# Edits to an antibody Fv against a translation elongation factor-like protein

The target is a translation elongation factor-like protein from Marinimicrobia bacterium.

Target sequence: MKEEEIGYVSNFMGNISVVIIEMTSGTLETGDTVHFKGRTTDFSETVSSMQIDHESVDKVKKNDSLGLKVKNKVRKRDKVYKVVD

Starting Fv, with heavy chain (HC) and light chain (LC) each numbered sequentially: VH: EVQLQESGPSLVKPSQTLSLTCSVTGDSDSDSHISWIRKFPGNKLEYMGYIKYSGSTFYHPSLKSRISITRDTSKNQHYLQLSSVTTEDTATYYCANGQLLYWGEGTLVTVSA VL: DIVLTQSPATLSVTPGDSVSLSCRASQSIFVYLHWYQQKSHESPRLLIKYASVLLSGIPSRFSGSGSGTDFTLSINSVETEDFGMYFCQQSYEKPKTFGGGTKLEIK

All structures and outcomes here are computed predictions rather than measurements.

## Mutant 1: LC V53T

LC V53, in CDR-L2, rests against E22 on a strand of the target. The model suggests that threonine here leaves affinity higher than in the starting design, and this mutant becomes the working design.

LC T53 only grazes target Y8, S10, N11 and E22, while HC Q99 gains contact with target D64 and LC K94 with target E55. Threonine keeps valine's branched shape but trades a methyl for a hydroxyl, which probably suits these polar neighbors.

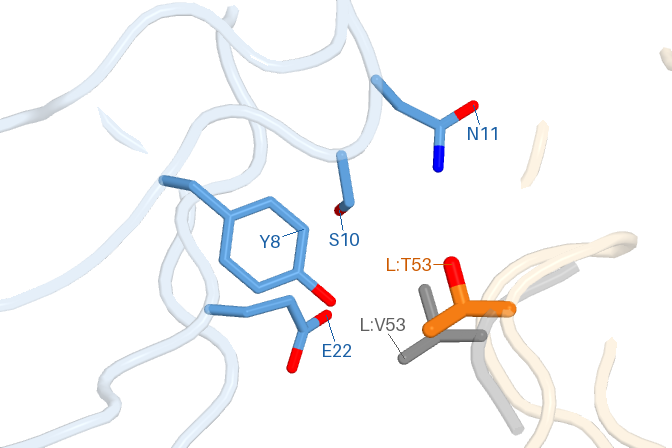
LC V53T beside target Y8, S10, N11 and E22, with the old side chain gray, the new one orange and target residues blue. Throughout, dashed lines are the polar contacts of just the one model drawn; only those that persist from model to model count as bonds in the text.

## Mutant 2: LC Y50H

LC Y50, also in CDR-L2, lies against target I20 and S65 and hydrogen-bonds to target D53. The predicted effect of histidine on binding is neutral, so the working design stays.

LC H50 still meets I20, and its backbone hydrogen-bonds to target N11. The S65 and D53 contacts disappear, and HC Y50 and LC K94 fit less closely against target E55. A smaller polar ring apparently covers enough of this strand surface to stand in for tyrosine.

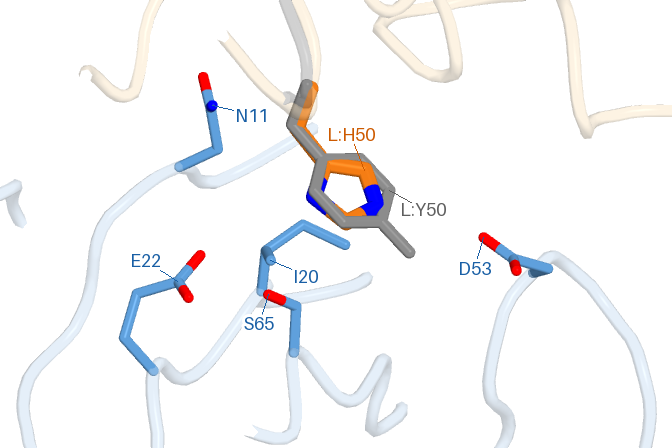
LC Y50H with target N11, I20, E22, D53 and S65.

## Mutant 3: LC Y32N

LC Y32, in CDR-L1, touches target M13, I20 and H54, and also hydrogen-bonds to H54. In the prediction, asparagine renders the binder far less sticky toward the target, and the edit is dropped.

The model cannot place this mutant reliably, so its contacts are unknown. Tyrosine spans the gap between hydrophobic strand residues and a loop histidine, which a short amide probably cannot do.

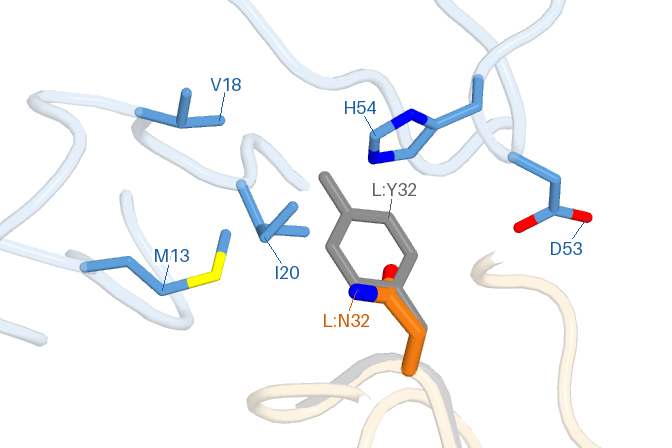
LC Y32N, laid onto the earlier design's pose, with target M13, V18, I20, D53 and H54.

## Mutant 4: LC Y50G

This edit removes the LC Y50 side chain, which contacts target I20, S65 and D53. The model suggests that glycine leaves affinity lower than before, and tyrosine stays.

Only a backbone hydrogen bond to target N11 remains at this position. HC Q99 also loses its contact with target D64 and its hydrogen bond to the S65 backbone. Since histidine is tolerated, the likely cost is leaving I20 without a ring against it.

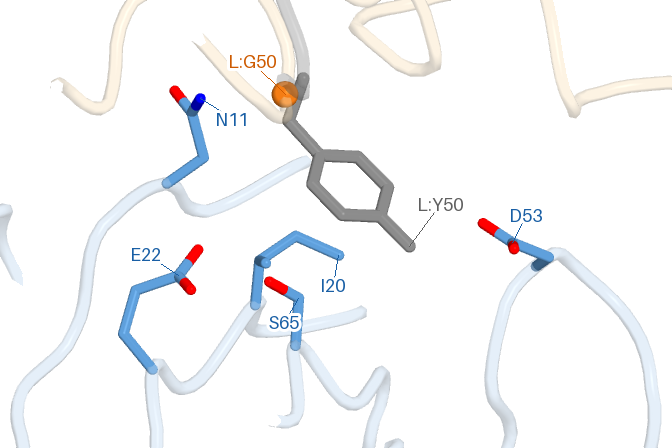
LC Y50G with target N11, I20, E22, D53 and S65.

## Mutant 5: HC S30T

HC S30, in CDR-H1, has no lasting contact with the target. The computed effect of threonine on binding is neutral, and the working design is unchanged.

HC T30 makes no lasting contact either, and HC Q99 slips away from target D64. The added methyl seems to have nothing to engage.

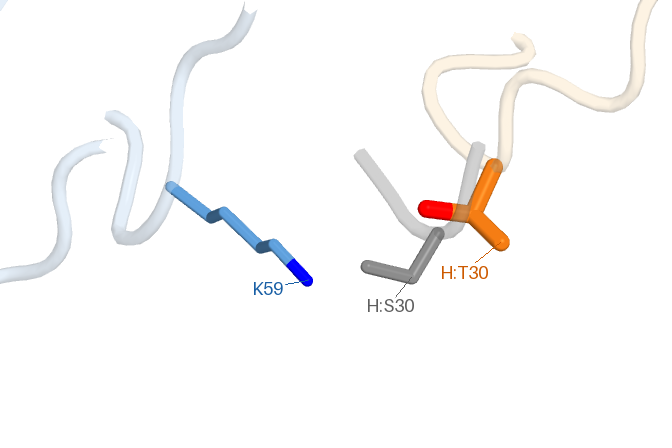
HC S30T with target K59.

## Mutant 6: LC S91Y

LC S91, in CDR-L3, sits against the target's loop residue D53 and hydrogen-bonds to it. As modelled, tyrosine makes the binder much less sticky, so serine is retained.

No dependable bound structure emerges. Both side chains carry a hydroxyl, but tyrosine holds it much farther from the backbone. The ring probably crowds a spot where serine just fits against the carboxylate.

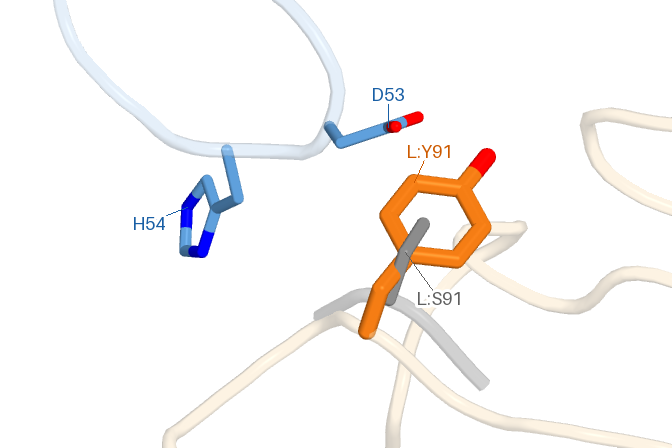
LC S91Y with target D53 and H54.

## Mutant 7: HC D31H

HC D31, in CDR-H1, does not consistently touch the target. The model suggests that histidine leaves affinity about where it was, and the edit is not kept.

HC H31 reaches target D64 and hydrogen-bonds to it, a reasonable pairing of donor and carboxylate. However, HC Q99 loses contact with D64, and HC Y50 fits less closely against target E55. The gain and losses may cancel.

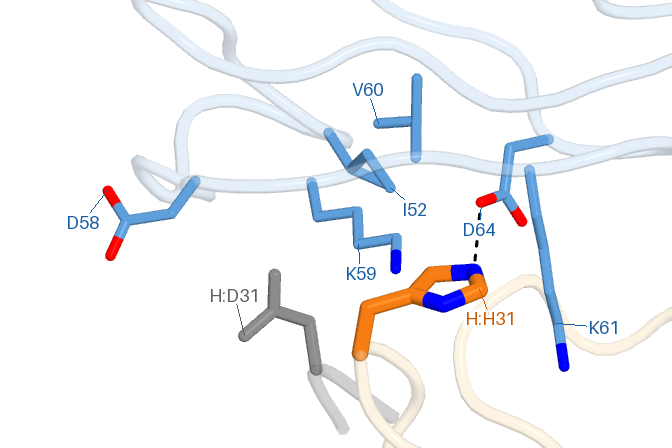
HC D31H with target I52, D58, K59, V60, K61 and D64.

## Mutant 8: LC Y50F + LC S52N

In CDR-L2, LC Y50 covers target I20 and S65 and hydrogen-bonds to D53, while LC S52 only brushes target N11 and K76. The predicted effect of the pair on binding is strongly negative, and neither edit is carried forward.

The binding geometry becomes uncertain. Phenylalanine may leave D53 beside a ring with no polar group, or asparagine may crowd N11. The edits cannot be separated, and histidine at LC position 50 has already given up the D53 bond without apparent cost.

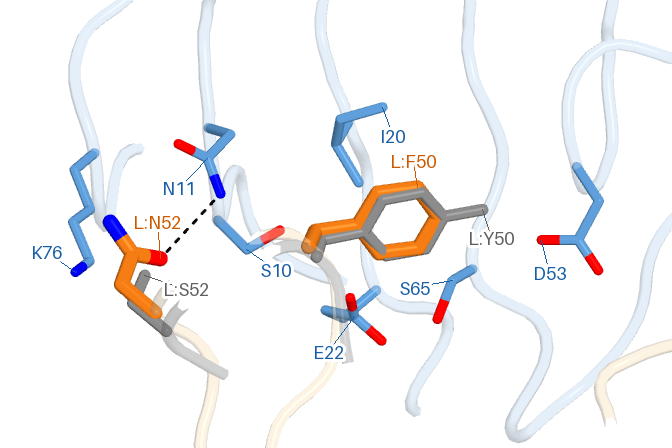
LC Y50F + LC S52N with target S10, N11, I20, E22, D53, S65 and K76.

## Mutant 9: HC K52L

HC K52, in CDR-H2, forms a salt bridge with target E55 and a hydrogen bond to the backbone of target S56. In the prediction, leucine renders the binder stickier, and this mutant becomes the working design.

HC L52 nestles against E55 without either polar bond. Elsewhere, LC K96 loses its salt bridge to target D53, HC Q99 leaves target D64, and LC K94 lies less snugly against E55. These contacts do not explain the gain. Possibly leucine covers the glutamate's carbon stem at a lower cost in lost hydration and flexibility than lysine.

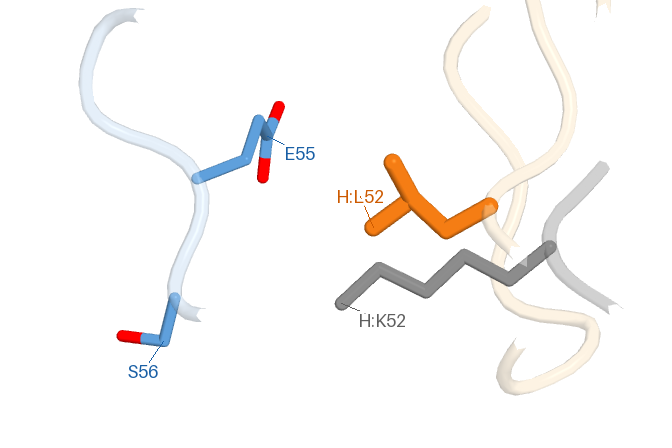
HC K52L with target E55 and S56.

## Mutant 10: HC Y53H + LC Y32R

HC Y53, in CDR-H2, skims target V57, and LC Y32 lies against target M13 and H54. The model suggests that the pair leaves affinity far lower than before, so both tyrosines stay.

The complex has no trustworthy predicted arrangement. Arginine is the likelier cause, since it puts a flexible, charged chain beside M13 at a position already shown to be sensitive. A contribution from HC Y53H cannot be excluded.

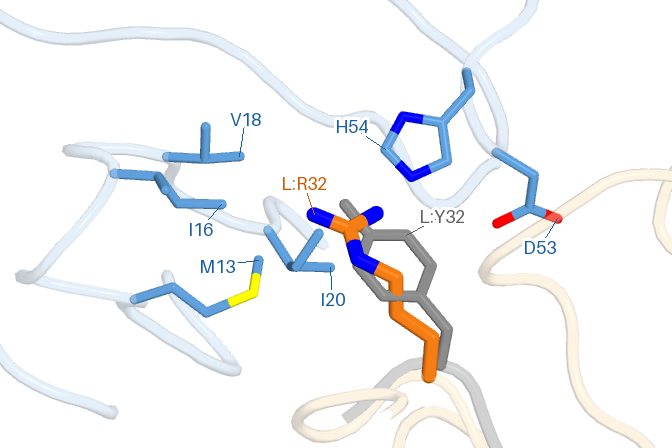
LC Y32R, laid onto the earlier design's pose, with target M13, I16, V18, I20, D53 and H54.

## Mutant 11: LC Y32F

This edit removes only the hydroxyl from LC Y32, whose side chain meets target M13 and H54. Its computed effect on binding is strongly negative, and it is discarded.

Again the model finds no convincing placement, so an aromatic ring alone appears insufficient. The hydroxyl may be needed near target D53 and H54, although its role is uncertain because the hydrogen bond to H54 is not seen in every working design.

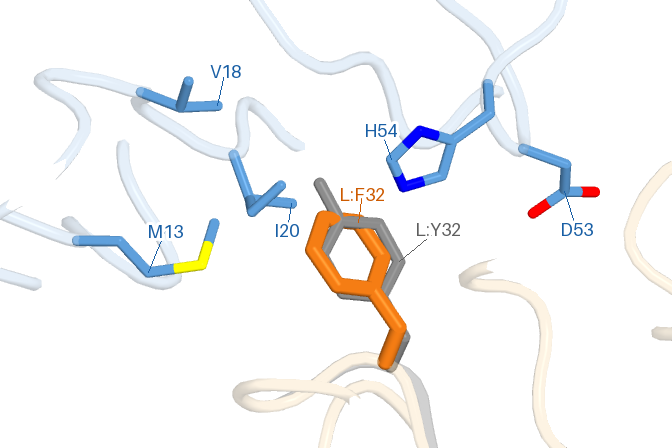
LC Y32F with target M13, V18, I20, D53 and H54.

## Mutant 12: HC H33Y + HC L101Q

HC H33, in CDR-H1, has no persistent target contact in the working design, and HC L101, in CDR-H3, leans on target N63. As modelled, the pair makes the binder stickier, and both edits enter the working design.

HC Y33 reaches the target's loop residue I52, while HC Q101 touches N63 lightly. HC Y53 gains contact with target K61, and LC K94 settles back against E55. A larger ring plausibly suits the isoleucine and an amide the asparagine, but neither edit can be credited alone.

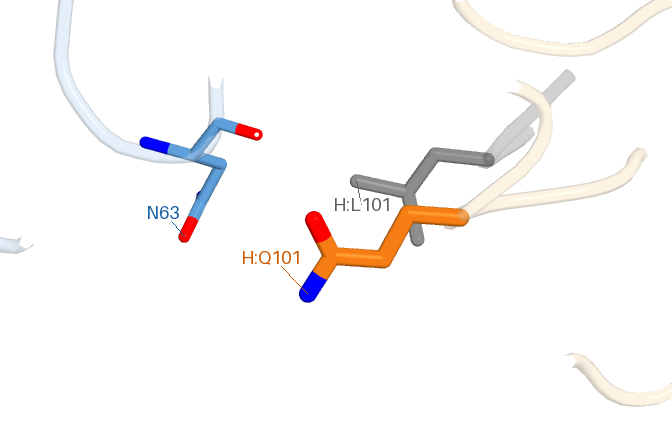
HC L101Q with target N63.

## Mutant 13: LC Y92S

LC Y92, in CDR-L3, rests on target H54 and hydrogen-bonds to it through its own backbone. The model suggests that serine leaves affinity much as it was, and the working design stands.

LC S92 makes only glancing contact with H54, and LC K94 loosens against target E55. This tyrosine ring appears dispensable, even though it touches the same histidine as LC Y32.

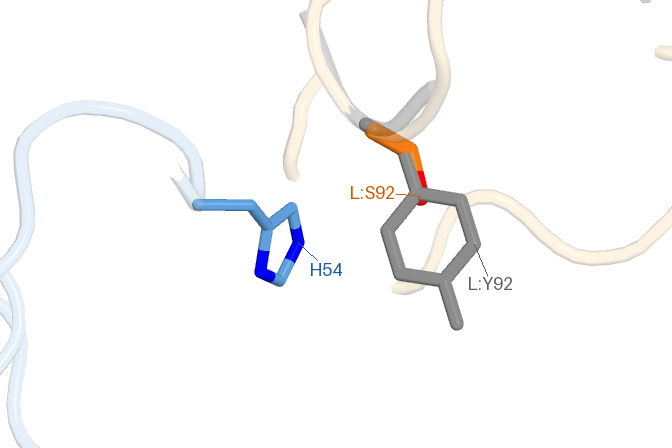
LC Y92S with target H54.

## Mutant 14: LC F30L + LC Y92N

LC F30, in CDR-L1, covers target M13 and I16, while LC Y92 contacts and hydrogen-bonds to target H54. The predicted effect of the pair on binding is positive, and this mutant becomes the working design.

LC L30 keeps M13 but gives up I16, and LC N92 hydrogen-bonds to H54. LC K94 again eases away from target E55. Leucine preserves a hydrophobic partner for methionine, and asparagine offers histidine a compact polar one. Either or both could account for the gain.

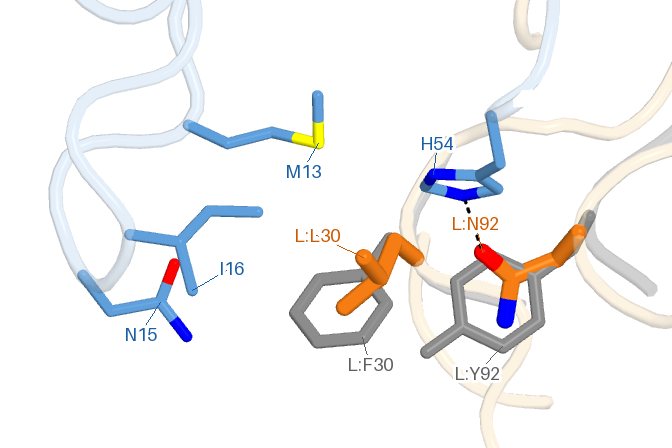
LC F30L + LC Y92N with target M13, N15, I16 and H54.

## Mutant 15: HC Y33K

HC Y33 lies against target I52. In the prediction, lysine here renders the binder less sticky, so tyrosine stays.

HC K33 finds no stable partner. HC Y53 also loses its contact with target K61 and its hydrogen bond to D64, and HC Y102 loses its hydrogen bond to target N63. The ring probably suits I52 better than a charged chain does, and may steady neighboring heavy-chain contacts.

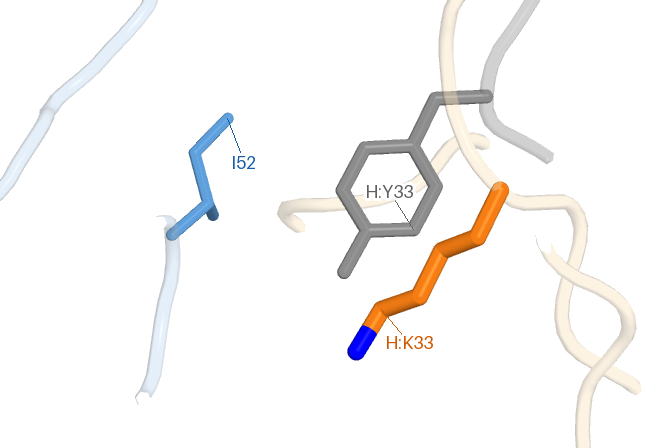
HC Y33K with target I52.

## Mutant 16: HC Y33R + LC T53L

HC Y33 contacts target I52, and LC T53 now rests against target S10. The model suggests that the pair leaves affinity lower than before, and neither edit is kept.

HC R33 only grazes target I52 and E55, while LC L53 presses against S10 and E22. The framework residue LC K49 fits less closely against E22, and HC Y102 loses its hydrogen bond to target N63. Arginine may share lysine's drawback, and leucine may be too bulky and nonpolar for its surroundings, but their shares are unresolved.

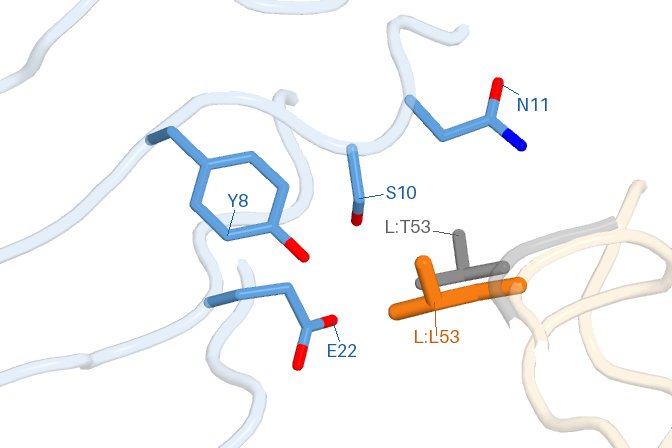
LC T53L with target Y8, S10, N11 and E22.

## Mutant 17: HC Q101N + LC Y32Q

HC Q101 touches target N63, and LC Y32 contacts target M13, D53 and H54. The computed effect of the pair on binding is strongly negative, and the working design is retained.

The model gives no reliable complex. Shortening the HC amide may contribute, but suspicion falls mainly on LC Y32Q. Like the other replacements tried there, glutamine lacks tyrosine's combination of ring and hydroxyl.

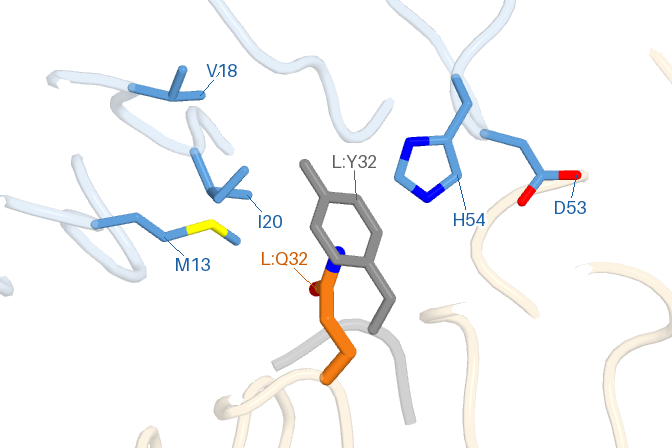
LC Y32Q with target M13, V18, I20, D53 and H54.

## The final design

The best design overall is mutant 14, carrying HC H33Y + HC K52L + HC L101Q + LC F30L + LC V53T + LC Y92N. It is predicted to bind far better than the starting Fv, and its interface is modelled with confidence.

Final sequence: VH: EVQLQESGPSLVKPSQTLSLTCSVTGDSDSDSYISWIRKFPGNKLEYMGYILYSGSTFYHPSLKSRISITRDTSKNQHYLQLSSVTTEDTATYYCANGQLQYWGEGTLVTVSA VL: DIVLTQSPATLSVTPGDSVSLSCRASQSILVYLHWYQQKSHESPRLLIKYASTLLSGIPSRFSGSGSGTDFTLSINSVETEDFGMYFCQQSNEKPKTFGGGTKLEIK

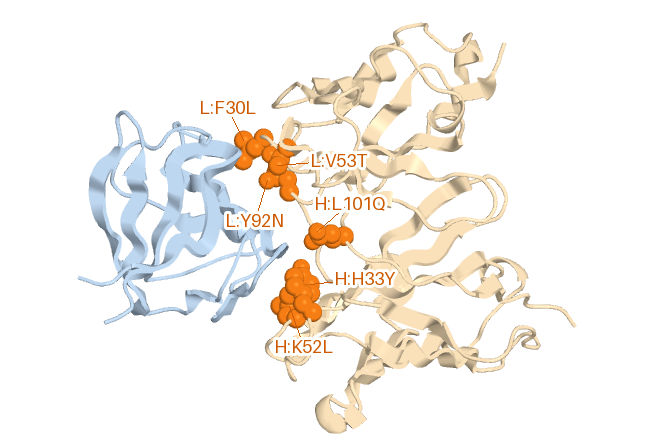
The whole final complex, with the target pale blue, the binder pale orange and side chains that differ from the start as orange spheres.

## What the target wants from a binder

The predictions favor close, specific partners for the target's I52–E55 loop and the neighboring strands. The clearest requirements are tyrosine at LC 32, bridging target M13, D53 and H54, and a small hydrogen-bonding residue at LC 91, where serine meets D53. LC 50 does best with a polar ring over target I20, either tyrosine or histidine. At HC 33, tyrosine against target I52 is preferred to a long cationic chain.

Around this core, the model favors threonine at LC 53 near target S10 and leucine at HC 52 against target E55. Leucine at LC 30 beside M13, asparagine at LC 92 beside H54 and glutamine at HC 101 beside N63 are supported only as parts of paired edits. The final interface also has salt bridges from LC K49 to target E22 and from LC K94 to E55, and hydrogen bonds from HC Y50, Y53, Q99 and Y102 to target E55, D64, S65 and N63, respectively. None of these is tested by a single edit.

The predictions argue against replacing LC Y32, even with phenylalanine, putting a bulky ring at LC 91, or stripping the side chain from LC 50. They also caution against assuming that this acidic surface rewards positive charge, since lysine is outperformed at both HC 33 and HC 52.